This site on dihydrodipicolinate synthase from Coemansia poses a mixed chemical problem. Its largely helical surface places aromatic and aliphatic side chains close to acids and a lysine, so a binder must cover nonpolar patches without stranding the polar groups among them. All structures here are models, and every effect on binding comes from calculation rather than measurement.

Target sequence: MECIYHEQRSPQIRYKSWTKRELSKYTGSDNGPILIAVKGKVYDVSLGRGFYGTGCAYNVFAGRDASRLLATQSFDDGMTEAELDAPIDSLQDLTDEDLESLDAYVGLFTVKYQCVGDLIED

Starting binder, a 64-residue minibinder: SRRELAKRHIAWAAIELFEEQGADPEDVREAREAFRRGDYRRVARILVEAFPKMKSFAYRFLSQ

Folding the sequences together gives this model.
Amino acid sequence: MECIYHEQRSPQIRYKSWTKRELSKYTGSDNGPILIAVKGKVYDVSLGRGFYGTGCAYNVFAGRDASRLLATQSFDDGMTEAELDAPIDSLQDLTDEDLESLDAYVGLFTVKYQCVGDLIED
Amino acid sequence: SRRELAKRHIAWAAIELFEEQGADPEDVREAREAFRRGDYRRVARILVEAFPKMKSFAYRFLSQ
Repeated sequence: MECIYHEQRSPQIRYKSWTKRELSKYTGSDNGPILIAVKGKVYDVSLGRGFYGTGCAYNVFAGRDASRLLATQSFDDGMTEAELDAPIDSLQDLTDEDLESLDAYVGLFTVKYQCVGDLIED
Repeated sequence: SRRELAKRHIAWAAIELFEEQGADPEDVREAREAFRRGDYRRVARILVEAFPKMKSFAYRFLSQ
């Protein structure tokens, strides 16, 4: 599913290529922008602050490539330096059920949130 | 199940989008009532009827 631009894109978040480490700065801290990468695309989910904002149930996904967590409906203890140092998760071991869930999230994010770029390696 | 948790997350977020787009409050109320019952197929139906040009993988997932 291709990203669709919306007029509501944050004026401070320009469309660009993002490394995982660059992305990691956008966790919604100080009521700032919230970015999440899903299946290689980066979304500004700030309109969904009630889900992804600081102190909210899904903040664990903020500032990260959330593909695996969303696909498997998993929650972990948050971002780590090891995660930021590793290559982008290939997702090659996901089951068909996991991939179906992930594709549903891609569909929702494409409709609900503004795509602000692609996730890339350093 | 993880699949049901994903449906719940997607349904909740889709209803929020629906309301933010100025949907009829009665439709929002019906969608939220269906959501509380876990009737995500009904949630999807309400969303598509009120927003018929939306093409979403989320609708298909919620419907099975």

The binder docks mainly through helix 1, with F57 and F61 contributing from helix 4. Each trial mutates the incumbent, the best design so far, and is compared with it.

## Trial 1: E16->D

E16->D gives a poorer predicted binder. In helix 1, E16 lies against target F51 and forms a salt bridge with target K112. Aspartate keeps the charge but is shorter, which may hinder that pairing here, though the variant has no reliable docked model to check. The starting design remains the incumbent.

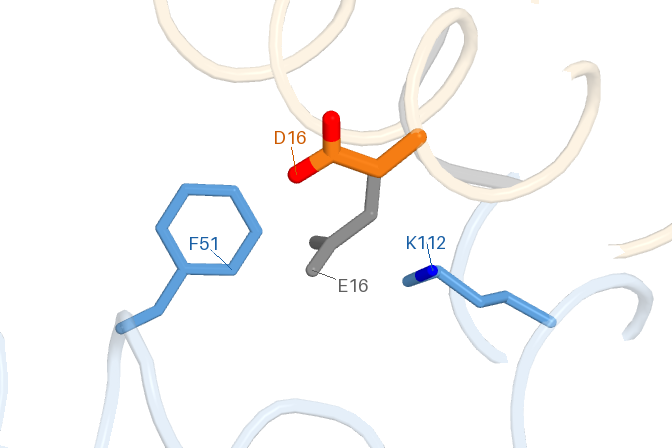
E16->D, overlaid on the earlier pose near target F51 and K112, with the old side chain gray, the new one orange and the target blue. Throughout, dashed lines are the polar contacts of just the one model drawn; the text follows the consensus of the predictions, so the two can differ.

## Trial 2: A13->E

With A13->E, predicted affinity is much higher. Alanine, midway along helix 1, only rests against target F51 and K112. Glutamate contacts target F51, Y52, L108 and Y113, hydrogen-bonds to both tyrosines, and makes a salt bridge and a backbone hydrogen bond with K112. Its methylenes appear to suit the nonpolar surroundings while its carboxylate finds polar partners. Binder F57 also gains target L108 and V111, while binder E20 loses its salt bridge to K112. This variant becomes the incumbent.

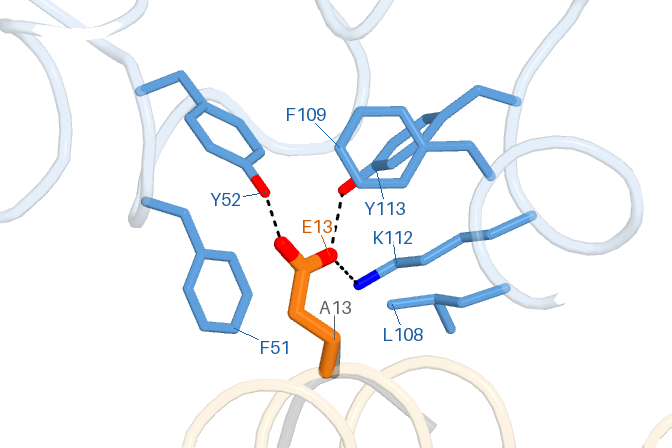
A13->E among target F51, Y52, L108, F109, K112 and Y113.

## Trial 3: R3->N, H9->W, E13->M

The modelled interface deteriorates sharply with R3->N, H9->W and E13->M, and no dependable placement emerges. These helix 1 mutations remove the salt bridge from R3 to target E100, the histidine that hydrogen-bonds to target Y52 and Y105, and the carboxylate at 13. Any could matter, and the set is discarded.

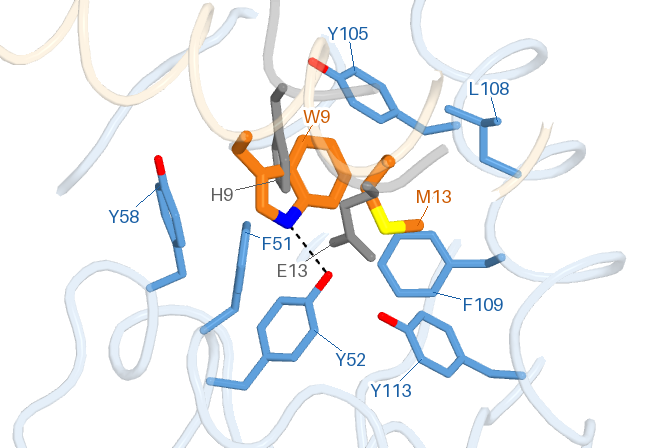
H9->W and E13->M near target F51, Y52, Y58, Y105 and Y113.

## Trial 4: A23->G

A23->G is predicted to be neutral. Neither residue makes lasting contact with the target from this loop, so the lost methyl group probably matters little. The incumbent stands.

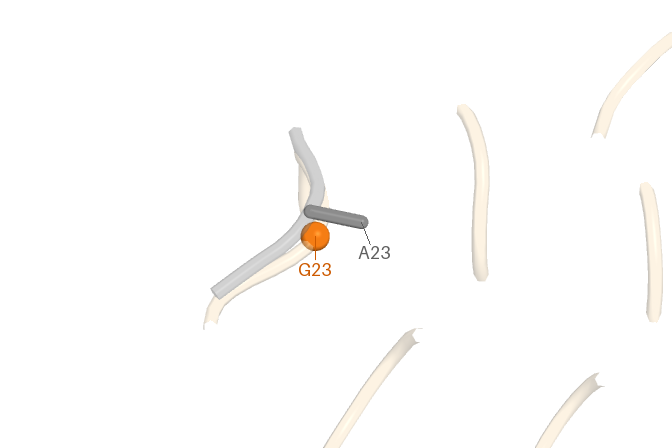
A23->G, with no target residue close enough to draw.

## Trial 5: R3->E, A6->R, A14->V

Together, R3->E, A6->R and A14->V make a far poorer predicted binder. R3 had engaged target E97 and E100, whereas glutamate, plausibly repelled by these acids, engages nothing. R6 keeps alanine's contact with target Y105 but trades Q73 for S101, and V14 only grazes target L108, as alanine did. Binder I10 also loses L108. Charge reversal is a reasonable suspect, but it is not isolated, and none of the mutations is kept.

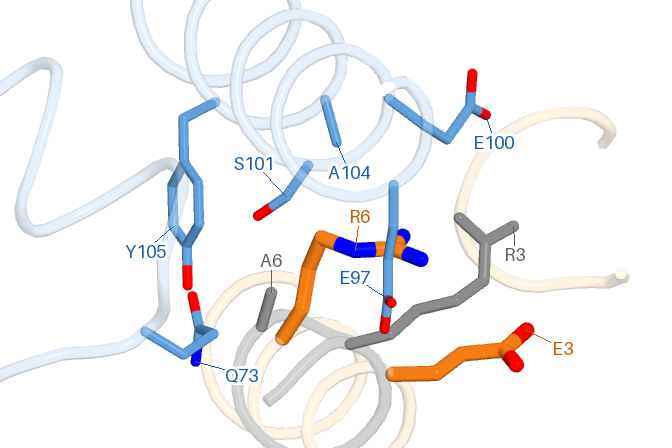
A6->R and R3->E near target Q73, E97, E100, S101 and Y105.

## Trial 6: E16->D

Repeated with E13 in place, E16->D leaves predicted affinity essentially unchanged. Aspartate keeps the contact with target F51 and adds a salt bridge to target K112, while binder I10 and K53 lose target L108 and V111, respectively. The contrast with trial 1 suggests that E13 makes the interface less dependent on position 16. The incumbent keeps E16.

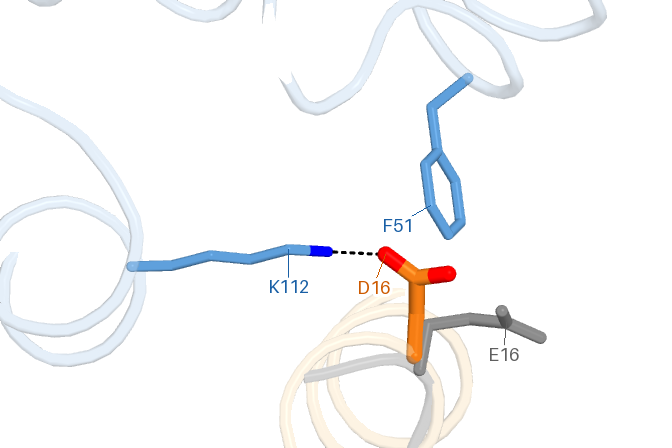
E16->D beside target F51 and K112.

## Trial 7: Y59->D

Y59->D makes little predicted difference. This helix 4 position has no persistent target partner before or after, which may explain why a ring can give way to an acid. It is not carried forward.

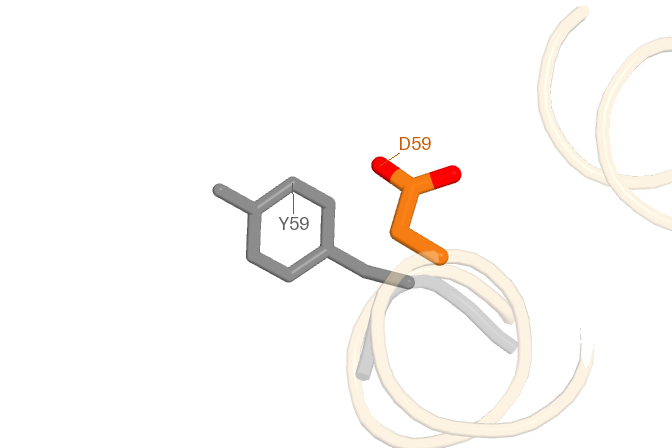
Y59->D, with no target residue within drawing range.

## Trial 8: F57->Y

Predicted affinity holds steady with F57->Y. Phenylalanine lies across target A104, G107, L108 and V111, while tyrosine, with its added hydroxyl, meets target D103 instead. The contacts do not explain why giving up that nonpolar patch costs so little. F57 stays.

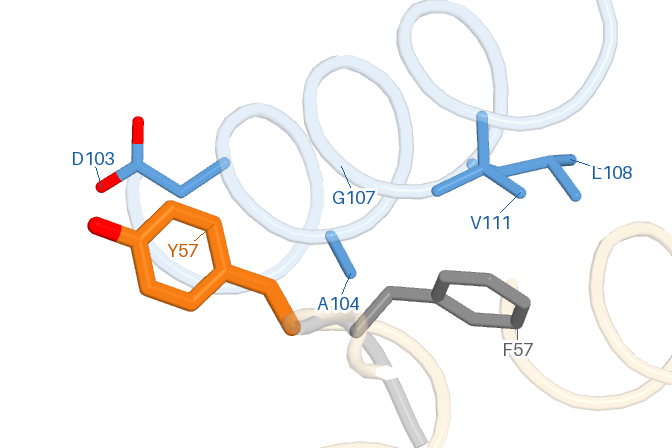
F57->Y near target D103, A104, G107, L108 and V111.

## Trial 9: L17->F

L17->F is neither a better nor a poorer predicted binder. The larger helix 1 side chain retains target K112 and reaches target V111, while binder K53 loses V111. The exchange may simply balance out, and the incumbent is unchanged.

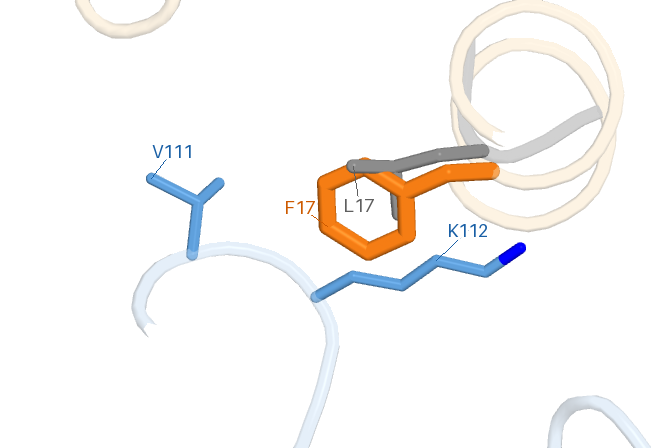
L17->F beside target V111 and K112.

## Trial 10: R2->H, H9->M, I10->T

The combination R2->H, H9->M and I10->T is predicted to be strongly deleterious, leaving the docking uncertain. R2 had paired with target D98, H9 had hydrogen-bonded to target Y52 and Y105, and I10 had covered target A104, Y105 and L108. The replacements offer less charge, weaker hydrogen bonding and less nonpolar surface, respectively. Their effects cannot be separated, and all are dropped.

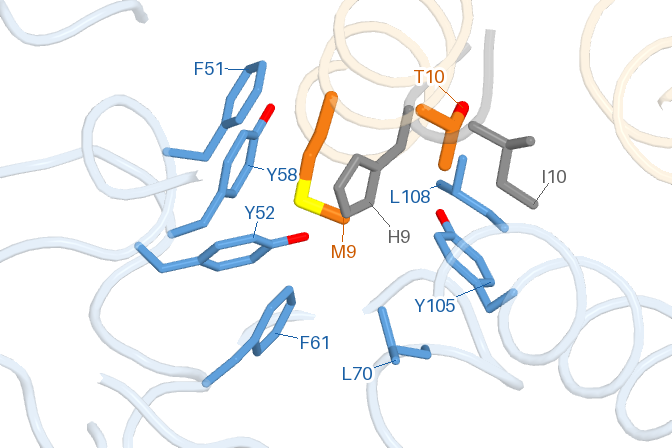
H9->M and I10->T near target Y52, Y58, Y105 and L108.

## Trial 11: A14->D

Predicted affinity falls steeply with A14->D, and the complex cannot be modelled reliably. Alanine only brushes target L108, so little direct contact is at stake. A charge beside that leucine may be costly to bury, or aspartate may unsettle helix 1. A14 is retained.

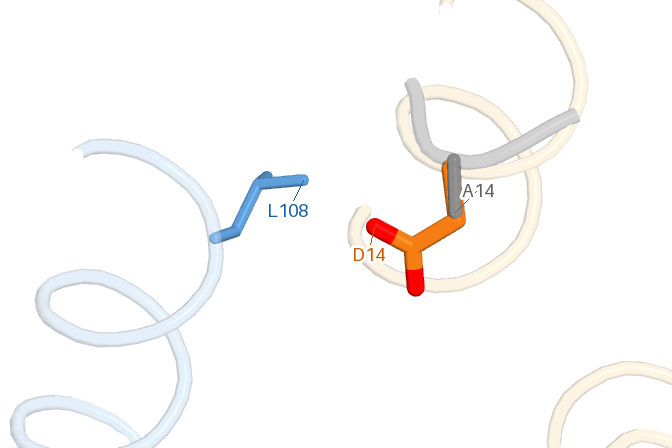
A14->D, overlaid on the earlier pose beside target L108.

## Trial 12: E13->Q

E13->Q yields a much poorer predicted binder. Glutamine still touches target F51 and L108 and hydrogen-bonds to Y52, but the links to K112 and Y113 vanish. Binder H9 also loses its hydrogen bond to Y52. Since the amide is nearly the same size as the acid, the carboxylate itself seems to matter. The incumbent keeps E13.

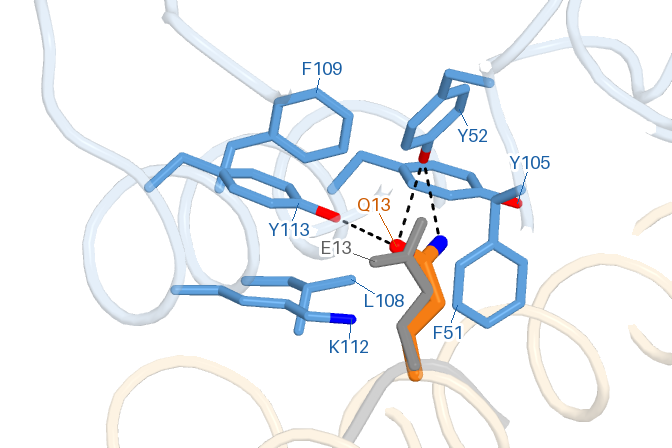
E13->Q among target F51, Y52, L108, K112 and Y113.

## Trial 13: E13->L

The modelled interface deteriorates markedly with E13->L. Leucine nestles against target F51, L108 and K112 but makes none of glutamate's polar bonds, and binder H9 again lets go of target Y52. Binder E20 regains its salt bridge to K112, yet neither this nor nonpolar contact appears to compensate. The mutation is rejected.

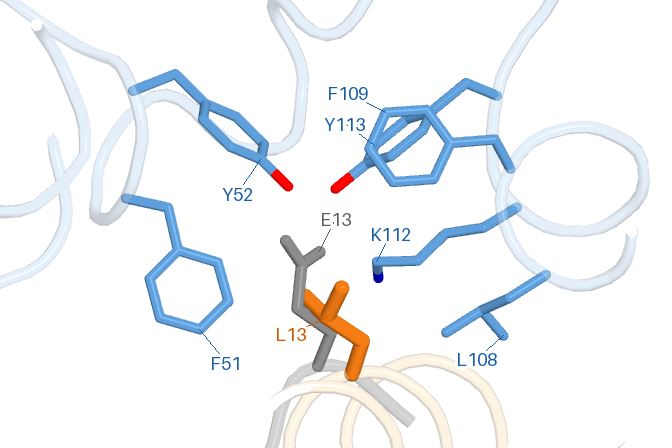
E13->L among target F51, Y52, L108, K112 and Y113.

## Trial 14: W12->R

W12->R is predicted to have no appreciable effect. Tryptophan touches target F51 and Y58 from helix 1, and arginine keeps only F51. Its long side chain may cover that ring adequately, with the Y58 contact contributing little. W12 remains.

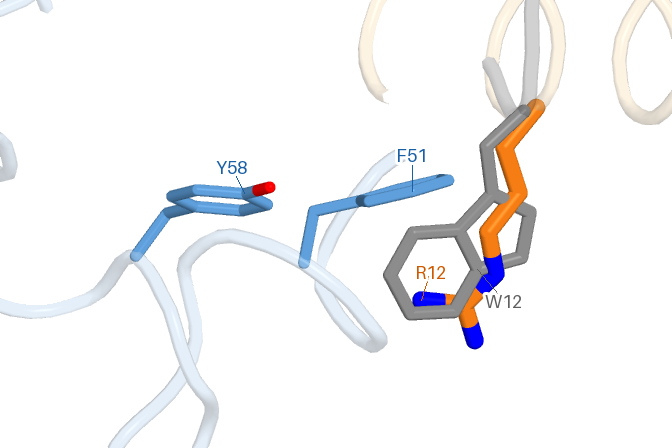
W12->R beside target F51 and Y58.

## Trial 15: E16->D, E20->L, M54->D

The modelled interface improves with E16->D, E20->L and M54->D. D16 keeps target F51 and adds a salt bridge to K112, while positions 20 (helix 1) and 54 (a loop) have no lasting target contact before or after. Nearby contacts shift: binder S56 hydrogen-bonds to the backbone of target G107, and binder S56 and L17 reach target V111. Meanwhile, binder K53 loses V111, and binder F57 loses G107 and L108.

E16->D alone was neutral on this incumbent, so the gain seems to need at least one of the other mutations, perhaps acting indirectly. All three enter the new incumbent.

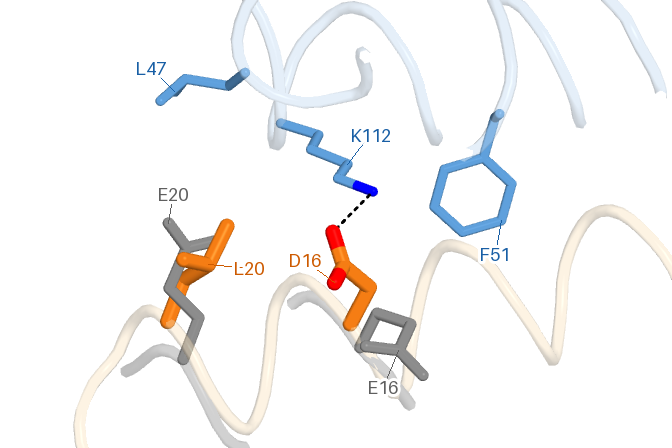
E16->D and E20->L near target L47, F51 and K112.

## Trial 16: R2->P, A6->P, E13->K

R2->P, A6->P and E13->K produce a far poorer predicted binder, with no trustworthy docked arrangement. Proline removes the charge with which R2 pairs with target D98, and at position 6, next to target Y105, it could distort helix 1. Lysine puts a positive charge where E13 paired with target K112. No single cause is established, and the incumbent stands.

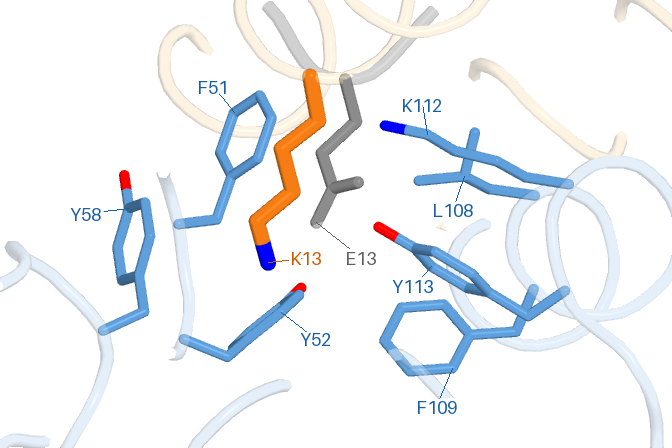
E13->K, overlaid on the earlier pose near target F51, Y52, K112 and Y113.

## Trial 17: E13->R

On its own, E13->R is predicted to be highly deleterious, and the binder's placement becomes uncertain. Arginine is bulkier than glutamate, likely repels target K112, and cannot similarly accept hydrogen bonds from target Y52 and Y113. Glutamate is kept.

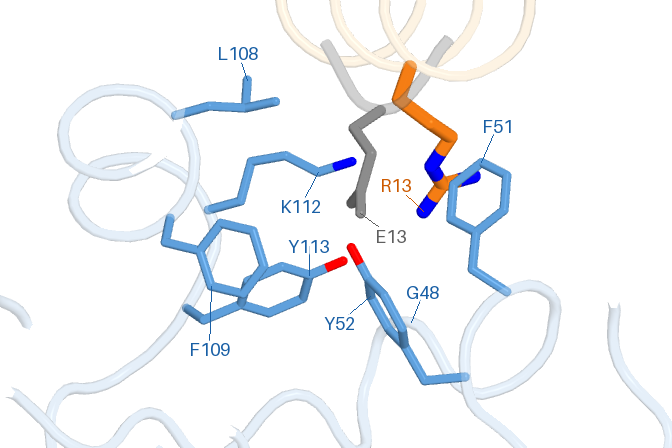
E13->R near target F51, Y52, L108, K112 and Y113.

## Trial 18: H9->L, E13->A, F61->H

Predicted affinity is far lower with H9->L, E13->A and F61->H, and no convincing complex forms in the model. The helix 1 mutations remove the side chains bonded to target Y52, Y105, K112 and Y113. In helix 4, a smaller, more polar ring replaces the one lying against target E100, S101 and A104. Trial 2 suggests that reverting E13 is costly, but the other contributions are unknown. None is adopted.

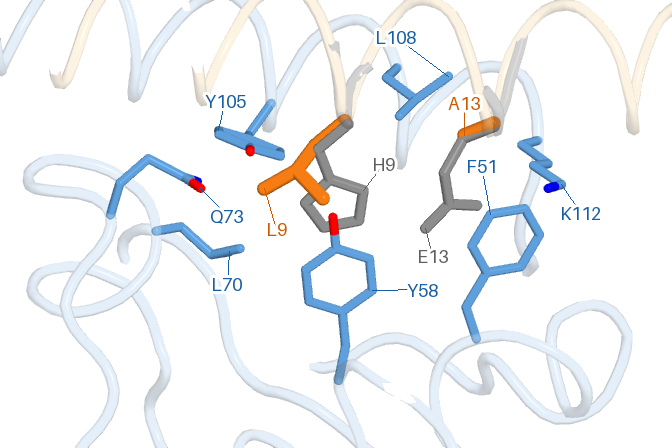
E13->A and H9->L, overlaid on the earlier pose near target F51, Y58, Y105, L108 and K112.

## The final design

The best design comes from trial 15 and carries A13->E, E16->D, E20->L and M54->D. It is a far better predicted binder than the start, with a confidently modelled interface.

Final sequence: SRRELAKRHIAWEAIDLFELQGADPEDVREAREAFRRGDYRRVARILVEAFPKDKSFAYRFLSQ

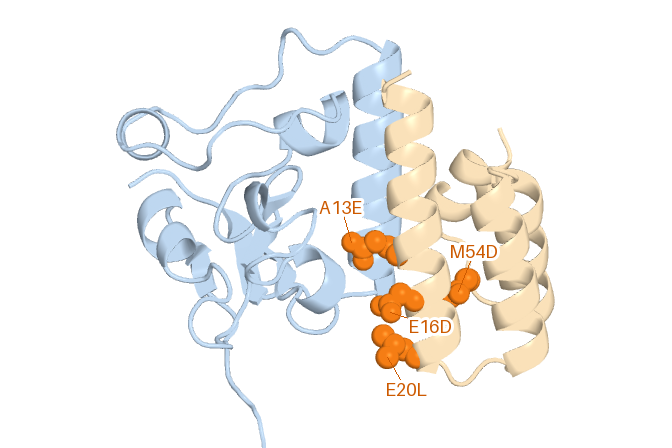
The final complex, with the target pale blue, the binder pale orange and side chains that differ from the start as orange spheres.

## What this target wants

Above all, the predictions favor glutamate at binder position 13, where it can reach past nonpolar side chains to target Y52, Y113 and K112. Alanine, glutamine, leucine and arginine all fare much worse there.

The favored designs also keep a hydrogen-bonding H9 at target Y52 and Y105, a nonpolar I10 against target A104, Y105 and L108, and positive R2 and R3 opposite target D98 and E100. Binder F61 adds an aromatic ring over target A104. These preferences are less certain, because those positions change only in combination.

With E13 present, position 16 accepts either acid, and the predictions favor D16 together with L20 and D54. Positions 12, 17 and 57 tolerate the large side chains tried, while 23 and 59 appear permissive. The models argue against losing or reversing the charge at 13 and against aspartate at 14, and, more tentatively, against an acid at 3 or proline within helix 1.